# Reshaping a minibinder for leucine-rich repeat-containing protein 20

The target is leucine-rich repeat-containing protein 20 from Schizophora, or possibly one domain of it: MAHAVVRVVERCENAQDNESLDLSECQLMQIPDAVYHLMRNTQLKTCDLSSNVIKKIPAKFALKFNLITDLNLSHNQMTKLPDELADLNALARLNISHNSFIVLPPVVFKMPKLRELDASHNAIIEIDTDEMITSDNLELVNLRHNPLGRTCHRKLKNVSTSFRLEISEYNEDDDW

The starting design is a 64-residue minibinder: SGNITKKQAERAIALIERIEEIAKIRTPNKEELLGFIKEFQRITGYGSKELRKRYIEALQKAIK

Predicted structure:
């Protein structure tokens, strides 16, 4: 535990130099308040929170780190995202793979600069297809390894998008 | 999207209630969550939008 706090501080100090915060594999249950303080004068461009045990991102994250272009939340225990993440007006790449989302969070379609979304390896059964196909900035959406419902899967296989859409094949023989 | 029979609806509601009872005791892990999803899809096939909403809400409540 004490070594974990020292590691977080060292990671924050490195980010002050290069604008890239790496808090991956830090056994975090949440972003410590010290991170917001230590980064208060740094214009973060990338933030890696992968491989922790995070369940929620607080609304203040978007306020405090509003210039990030890359956010990695993969390999956590997340089930939802706060609506305030739409305020990440520069976010181009979002990784939420390997979490426990049941619904693709609608906020991802409200991120004005989002180009790449990795939502693979979740428990997503439903997405808002109409919002997805009207997005102008998306370049890649990865939905592989999700239990998409039959209707949703069929709709996605037949939709024409301006971006690359990755989905797994539907296996009708497995009752799923 | 398709409609489901009354019997399928009753089975889906029973599954929702079972998930709600388990959630009173513990939080299901991701493997259990995926198992519930597979069973619900097997029962309803084409899904009822109303039952799907109730089911998603029950799952989200159970894992929060």
């Amino acid at each position: 535990m004490a070594h974990a706090v020292v590691r977080v501080v060292e990671r924050c100090e490195n980010a002050q130099d290069n604008e890239s915060l790496d808090l991956s594999e830090c056994q975090l249950m949440q972003i410590p308040d010290a991170v917001y303080h230590l980064m208060r004068n740094t214009q973060l461009k990338t933030c890696d929170l992968s491989s922790n045990v995070i369940k929620k991102i607080p609304a203040k994250f978007a306020l405090k780190f509003n210039l990030i272009t890359d956010l990695n939340l993969s390999h956590n225990q997340m089930t939802k995202l706060p609506d305030e993440l739409a305020d990440l007006n520069a976010l181009a790449r979002l990784n939420i793979s390997h979490n426990s989302f049941i619904v693709l969070p609608p906020v991802v379609f409200k991120m004005p600069k989002l180009r790449e979304l990795d939502a693979s390896h979740n428990a997503i059964i439903e997405i808002d297809t109409d919002e997805m196909i009207t997005s102008d900035n998306l370049e890649l959406v990865n939905l592989r390894h999700n239990p998409l419902g039959r209707t949703c899967h069929r709709k996605l296989k037949n939709v024409s998008t301006s971006f690359r859409l990755e989905i797994s094949e539907y296996n009708e023989d497995d009752d799923w | 999207s398709g409609n489901i029979t009354k019997k399928q609806a009753e089975r889906a509601i029973a599954l929702i209630e079972r998930i709600e009872e388990i959630a009173k005791i513990r939080t299901p892990n991701k493997e259990e969550l995926l198992g519930f999803i597979k069973e619900f899809q097997r029962i309803t096939g084409y899904g009822s939008k109303e039952l799907r909403k109730r089911y998603i809400e029950a799952l989200q409540k159970a894992i929060k």

The site consists mostly of target loops. It offers nonpolar surface at I102, A123, I125, P147 and W176, with charged E126 and R150 nearby. The binder faces it with its second and third helices and the loop between them.

All structures and binding outcomes here are computed predictions, and none has been measured in an experiment. Each round compares a variant with the parent sequence, meaning the best design up to that point. Replacements are always in the binder.

## Round 1: R52V

R52, on the binder's third helix, forms a salt bridge with target E126. What happens with valine there? The modelled interaction gets weaker, and R52 stays. The variant has no reliable pose, but a short, uncharged side chain presumably leaves E126 without its partner.

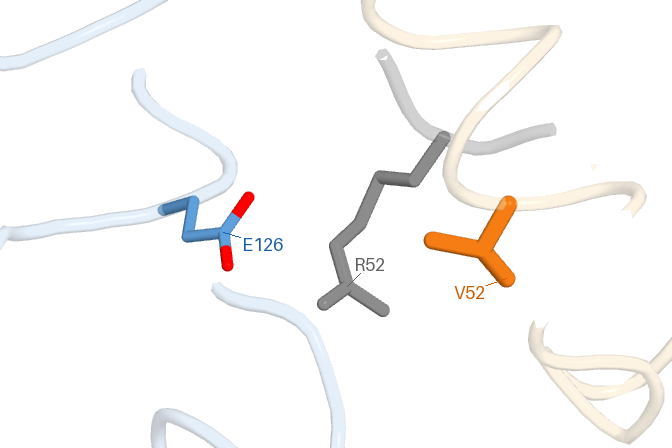
R52V beside target E126, with the old side chain in gray, the new one in orange and the target in blue. Only one of the repeated predictions is pictured each time, with dashes for its possible hydrogen bonds; the text counts only contacts that most of the models share.

## Round 2: I37F + K38V

On the second helix, I37 rests against target A123, I125, P147 and W176, while K38 lies along target D174 and W176. How do phenylalanine and valine compare? The pair is disfavored by the calculation and dropped. Its placement is uncertain. The ring may crowd the site, or valine may lack lysine's reach.

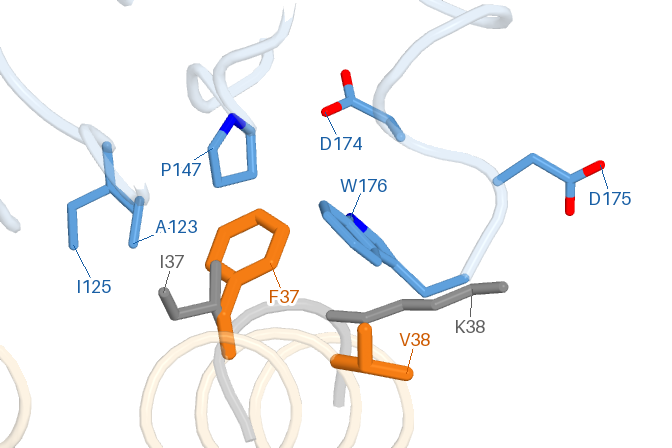
I37F + K38V with target A123, I125, P147, D174 and W176.

## Round 3: Q41W

Can tryptophan stand in for Q41, a second-helix residue that hydrogen-bonds to the backbone of target P147? The replacement is predicted to be tolerated, with no clear gain, so the parent sequence stands. No dependable structure emerges to show how the large ring is accommodated.

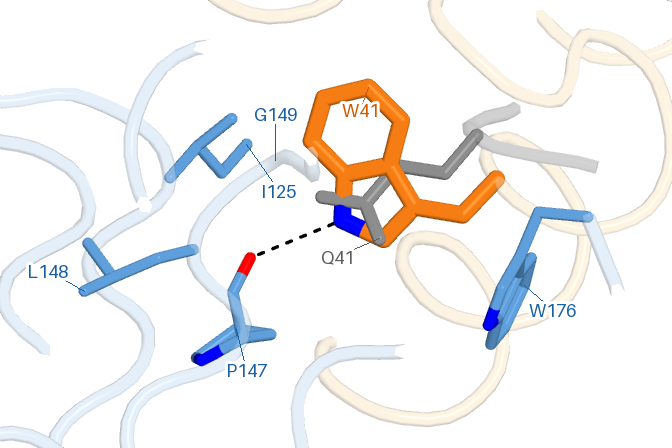
Q41W near target I125, P147, L148, G149 and W176.

## Round 4: K64D

K64 ends the binder chain and has no lasting contact with the target. What does reversing its charge do? The modelled interaction gets stronger, and D64 enters the parent sequence.

The aspartate only grazes target T79 and K80, while binder I37 loses contact with target W176 and binder L59 with target I102. The benefit is probably electrostatic, since an acid suits the neighborhood of K80 better than another lysine does.

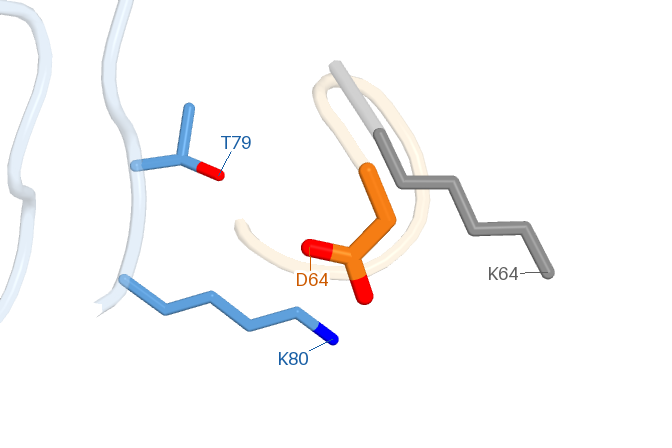
K64D beside target T79 and K80.

## Round 5: Q41T

How does threonine fare in place of Q41, with its hydrogen bond to the target's P147 backbone? The calculation disfavors it, so glutamine remains. T41 merely brushes target Y170, and binder Q60 comes away from target I102. Threonine is probably too short to reach the backbone, and its branched shape is less suited to a helix.

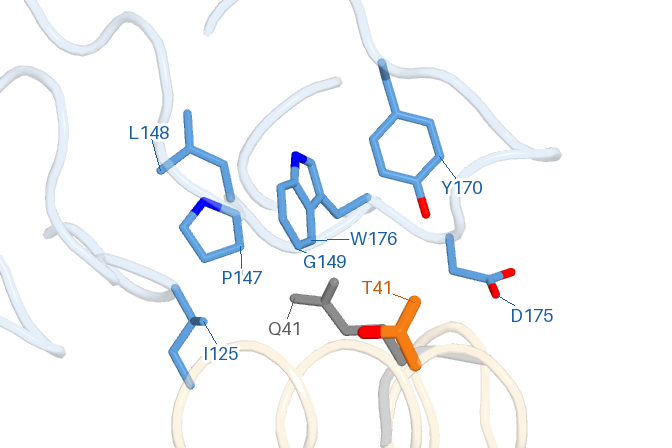
Q41T with target P147, L148, Y170 and W176.

## Round 6: K30Y + Y46D

K30, on the second helix, hydrogen-bonds to the target backbone at N99 and H121 and leans on N122. Binder loop residue Y46 lies against target R150 and R154, hydrogen-bonding to the latter. What comes of replacing both? The combination is predicted to be advantageous, and both carry forward.

Y30 sits against target N122 and bonds to its backbone. D46 stays against target R150 and hydrogen-bonds to the backbone of R150 and T151, as well as the T151 side chain. Aspartate often caps the exposed backbone at the start of a helix, which may explain the gain, though neither replacement is tested alone.

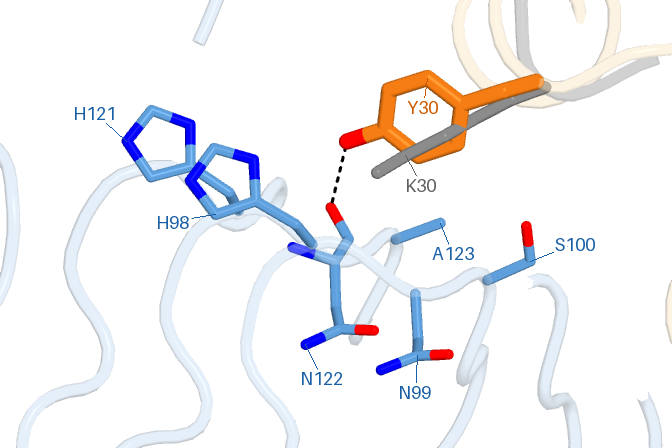
K30Y among target N99, S100, H121 and N122.

## Round 7: I37V + I63T

Binder I37 touches target A123, I125 and P147, and I63 on the third helix touches target T79 and I102. How do smaller side chains perform? The modelled interaction gets much weaker, and both isoleucines stay. The variant cannot be placed with confidence. Lost nonpolar contact at either position is a plausible cause.

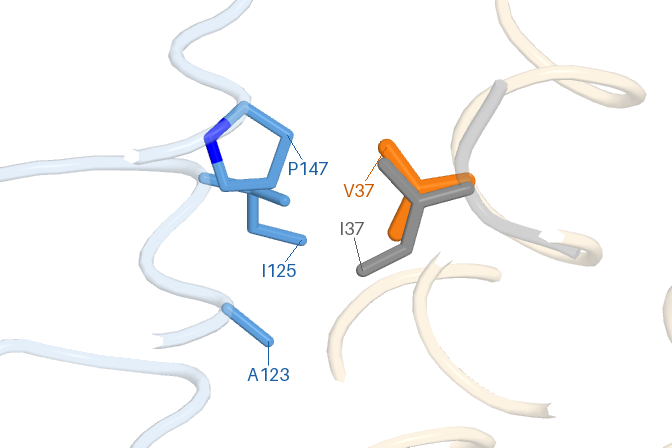
I37V with target A123, I125 and P147.

## Round 8: R52K + I56A

Binder R52 pairs with target E126, and I56, a helical turn away, lies against target I125 and E126. What if they become lysine and alanine? This is predicted to be severely damaging and is set aside. No trustworthy pose results. Alanine would cover less of I125 and lysine may pair differently with E126, but this round cannot separate the effects.

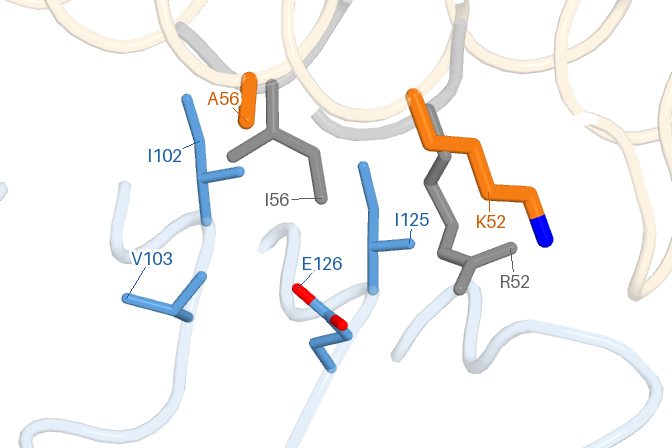
R52K + I56A laid onto the parent's pose, with target I102, V103, I125 and E126.

## Round 9: L33E

What does glutamate do in place of L33, which meets target I102 and A123 from the second helix? It is strongly disfavored by the calculation, and leucine is retained. Although the geometry is unresolved, the likely cost is pulling a charge out of water and pressing it against nonpolar side chains.

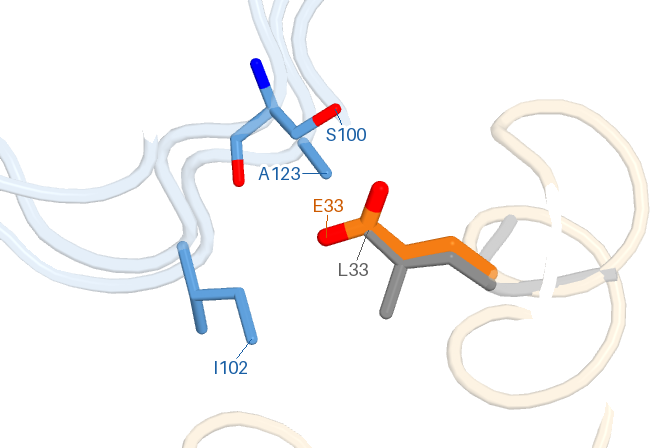
L33E beside target S100, I102 and A123.

## Round 10: R52K

Can lysine, as the only replacement, take over from R52 opposite target E126? The modelled interaction becomes far weaker, so arginine keeps its place. There is no reliable pose to inspect. Since valine and lysine both fall short, the position seems to need more than positive charge, perhaps arginine's reach and its flat, hydrogen-bonding tip.

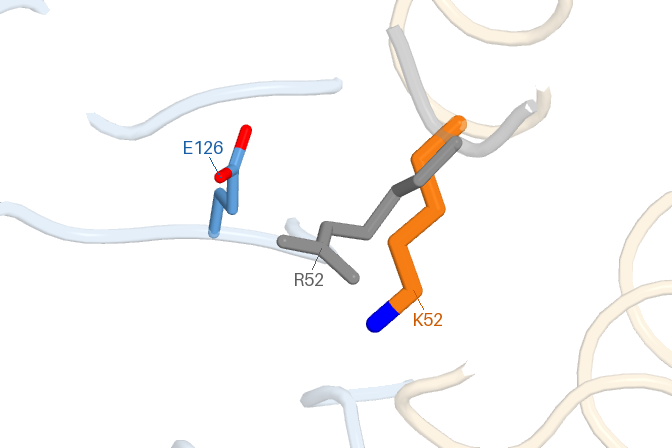
R52K laid onto the parent's pose, with target E126.

## Round 11: L59S + D64E

In the parent sequence, third-helix L59 lightly touches target I102 and I125, and D64 now forms a salt bridge with target K80. How do serine and glutamate fare? The calculation heavily disfavors the pair, and neither is kept.

E64 preserves the salt bridge and S59 still grazes I102, but binder I56 loses contact with target E126. Losing leucine's nonpolar bulk looks the likelier cause, though the longer acid could also contribute.

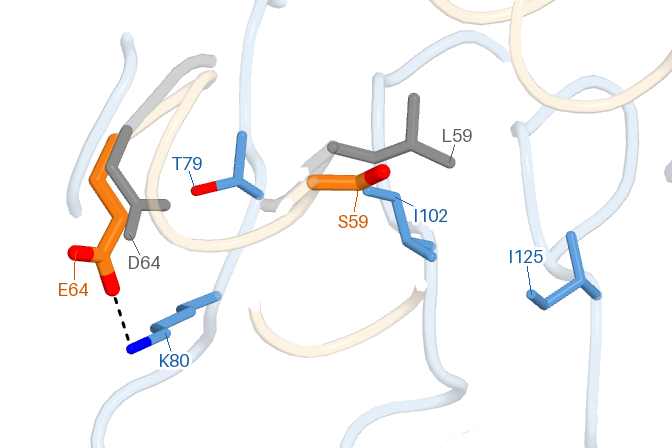
L59S + D64E with target T79, K80, I102 and I125.

## Round 12: Q60M + I63E

Near the end of the third helix, Q60 skims target T79 and I102, while I63 sits firmly against them. What follows from methionine and glutamate? The change is predicted to be very damaging, and the parent sequence stands.

Neither new residue holds a steady contact, and the binder shifts. Its S48 and L51 meet target I125, its R52 leaves target E126 for V103, and its D46 lets go of target R150. A charge at nonpolar position 63 may drive this rearrangement, although methionine could share the blame.

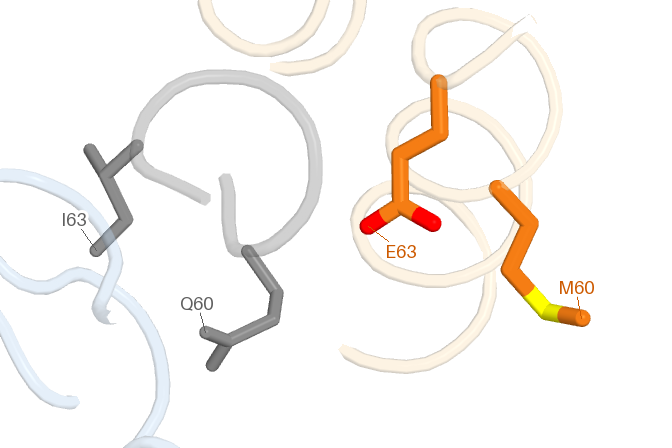
Q60M + I63E, with the old binder laid onto the variant's pose and no target residues drawn.

## Round 13: Y55F + I63V

Third-helix Y55 rests on target I125, and binder I63 on target T79 and I102. What is the effect of trimming each a little? The modelled interaction gets stronger, and both replacements join the parent sequence.

F55 keeps I125, while V63 keeps only T79. Elsewhere, binder Q60 gains a hydrogen bond to the T79 backbone, and binder D46 settles against target T151. Slightly smaller nonpolar side chains may let the binder seat more snugly, but the credit belongs to the pair.

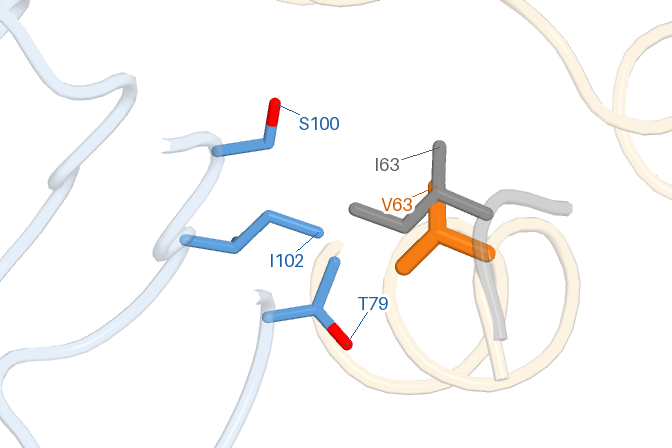
I63V near target T79, S100 and I102.

## Round 14: L34F + Q60H

L34 on the second helix contacts target A123, P147 and W176, and binder Q60 bonds to the target's T79 backbone. How do rings suit these positions? Together they are strongly disfavored by the calculation and are discarded.

F34 retains only P147. H60 lies against target I102 and V103 without the backbone bond, while binder D64 gains a salt bridge to target K56. The loss of leucine's fit, glutamine's bond or both probably outweighs the new contacts.

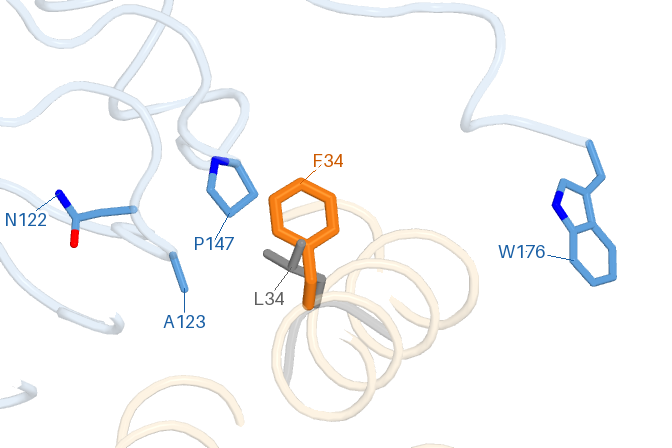
L34F with target N122, A123, P147 and W176.

## Round 15: Q41K

What happens when lysine replaces Q41 at the backbone of target P147? The modelled interaction is about unchanged, and glutamine stays. K41 hydrogen-bonds to the target backbone at P147 and L148 and lies along P147 and W176, while binder D64 gains a salt bridge to target K80. Lysine seems long enough to do glutamine's job, but the contacts do not explain why it brings no gain.

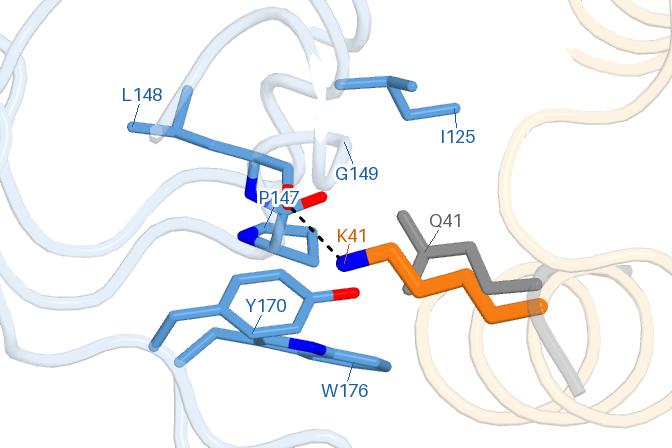
Q41K among target P147, L148, G149 and W176.

## Round 16: K38R + D46Y

Binder K38 touches target W176, and binder D46 is hydrogen-bonded to target R150 and T151. How does arginine at 38 fare alongside a return to tyrosine at 46? Predicted binding falls sharply, so K38 and D46 remain. The pose is uncertain, but tyrosine is unlikely to reproduce aspartate's compact backbone bonding. That reading fits round 6, though an effect of R38 cannot be excluded.

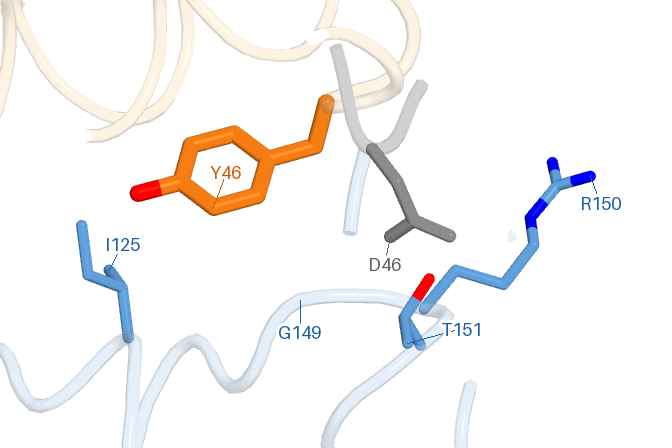
D46Y with target I125, G149, R150 and T151.

## Round 17: Y30H

Binder Y30 lies against target S100 and N122 and bonds to the N122 backbone. How does histidine compare? It is favored by the calculation and carried forward. H30 touches the same residues but hydrogen-bonds to S100 instead. Its smaller ring, able to donate or accept a hydrogen bond, may better match this polar edge of the site.

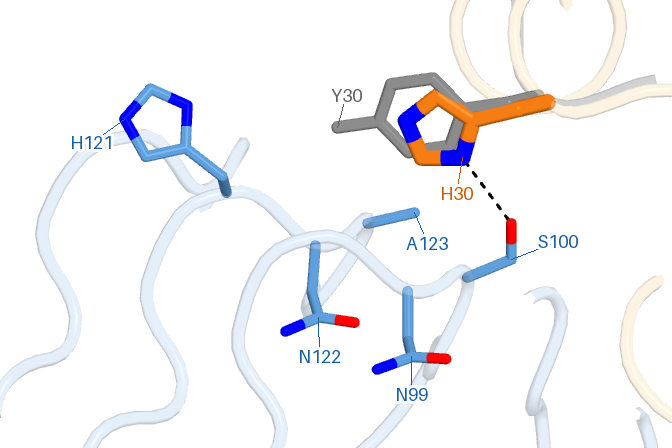
Y30H among target N99, S100, H121 and N122.

## Round 18: V63N

Binder V63 rests against target T79. What does asparagine do there? The modelled interaction gets weaker, and valine is kept. N63 still meets T79 and binder I56 gains contact with target I102, but binder Q60 loses its bond to the T79 backbone. A compact nonpolar residue at 63 may help hold that neighbor in position.

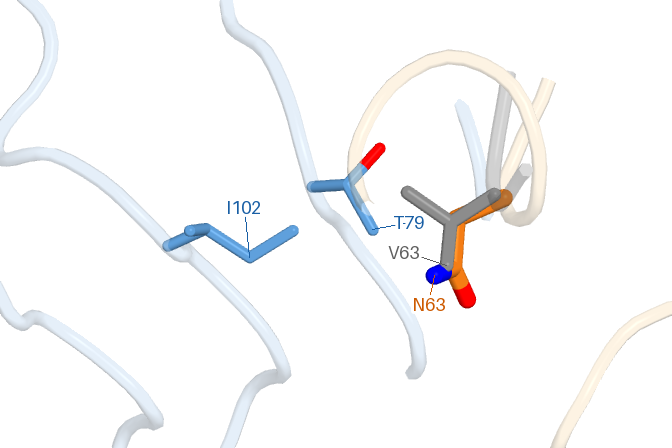
V63N beside target T79 and I102.

## What this target wants from a binder

The best design overall carries K30H + Y46D + Y55F + I63V + K64D. Its modelled interaction is far stronger than that of the starting design, and its interface is predicted with confidence.

Its sequence is: SGNITKKQAERAIALIERIEEIAKIRTPNHEELLGFIKEFQRITGDGSKELRKRFIEALQKAVD

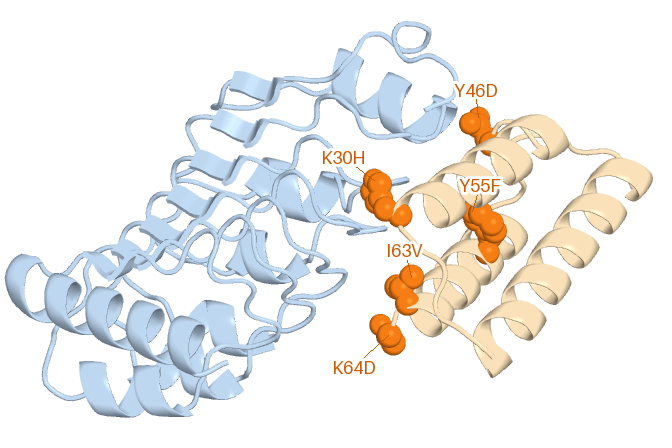
The whole final complex, with the target in pale blue, the binder in pale orange and side chains that differ from the start as orange spheres.

The predictions favor a nonpolar center. Binder L33, L34 and I37 together cover target I102, A123, I125, P147 and W176. Binder F55, I56 and L59 meet the patch around target I102, V103 and I125, and a compact V63 rests on target T79.

Around that center, they favor specific polar partners: arginine at binder position 52 for target E126, histidine at 30 for target S100, and aspartate at 64 near target K80. The target backbone offers further hydrogen bonds, at R150 and T151 for binder D46 and at T79 for binder Q60, although those binder positions change only in paired replacements. Binder position 41, facing target P147, accepts glutamine, lysine or tryptophan.

The calculations argue against glutamate at 33, threonine at 41, valine or even lysine at 52, and asparagine at 63. With less certainty, the paired replacements also warn against phenylalanine at 34 or 37 and against shrinking the nonpolar side chains at 37, 56 or 59.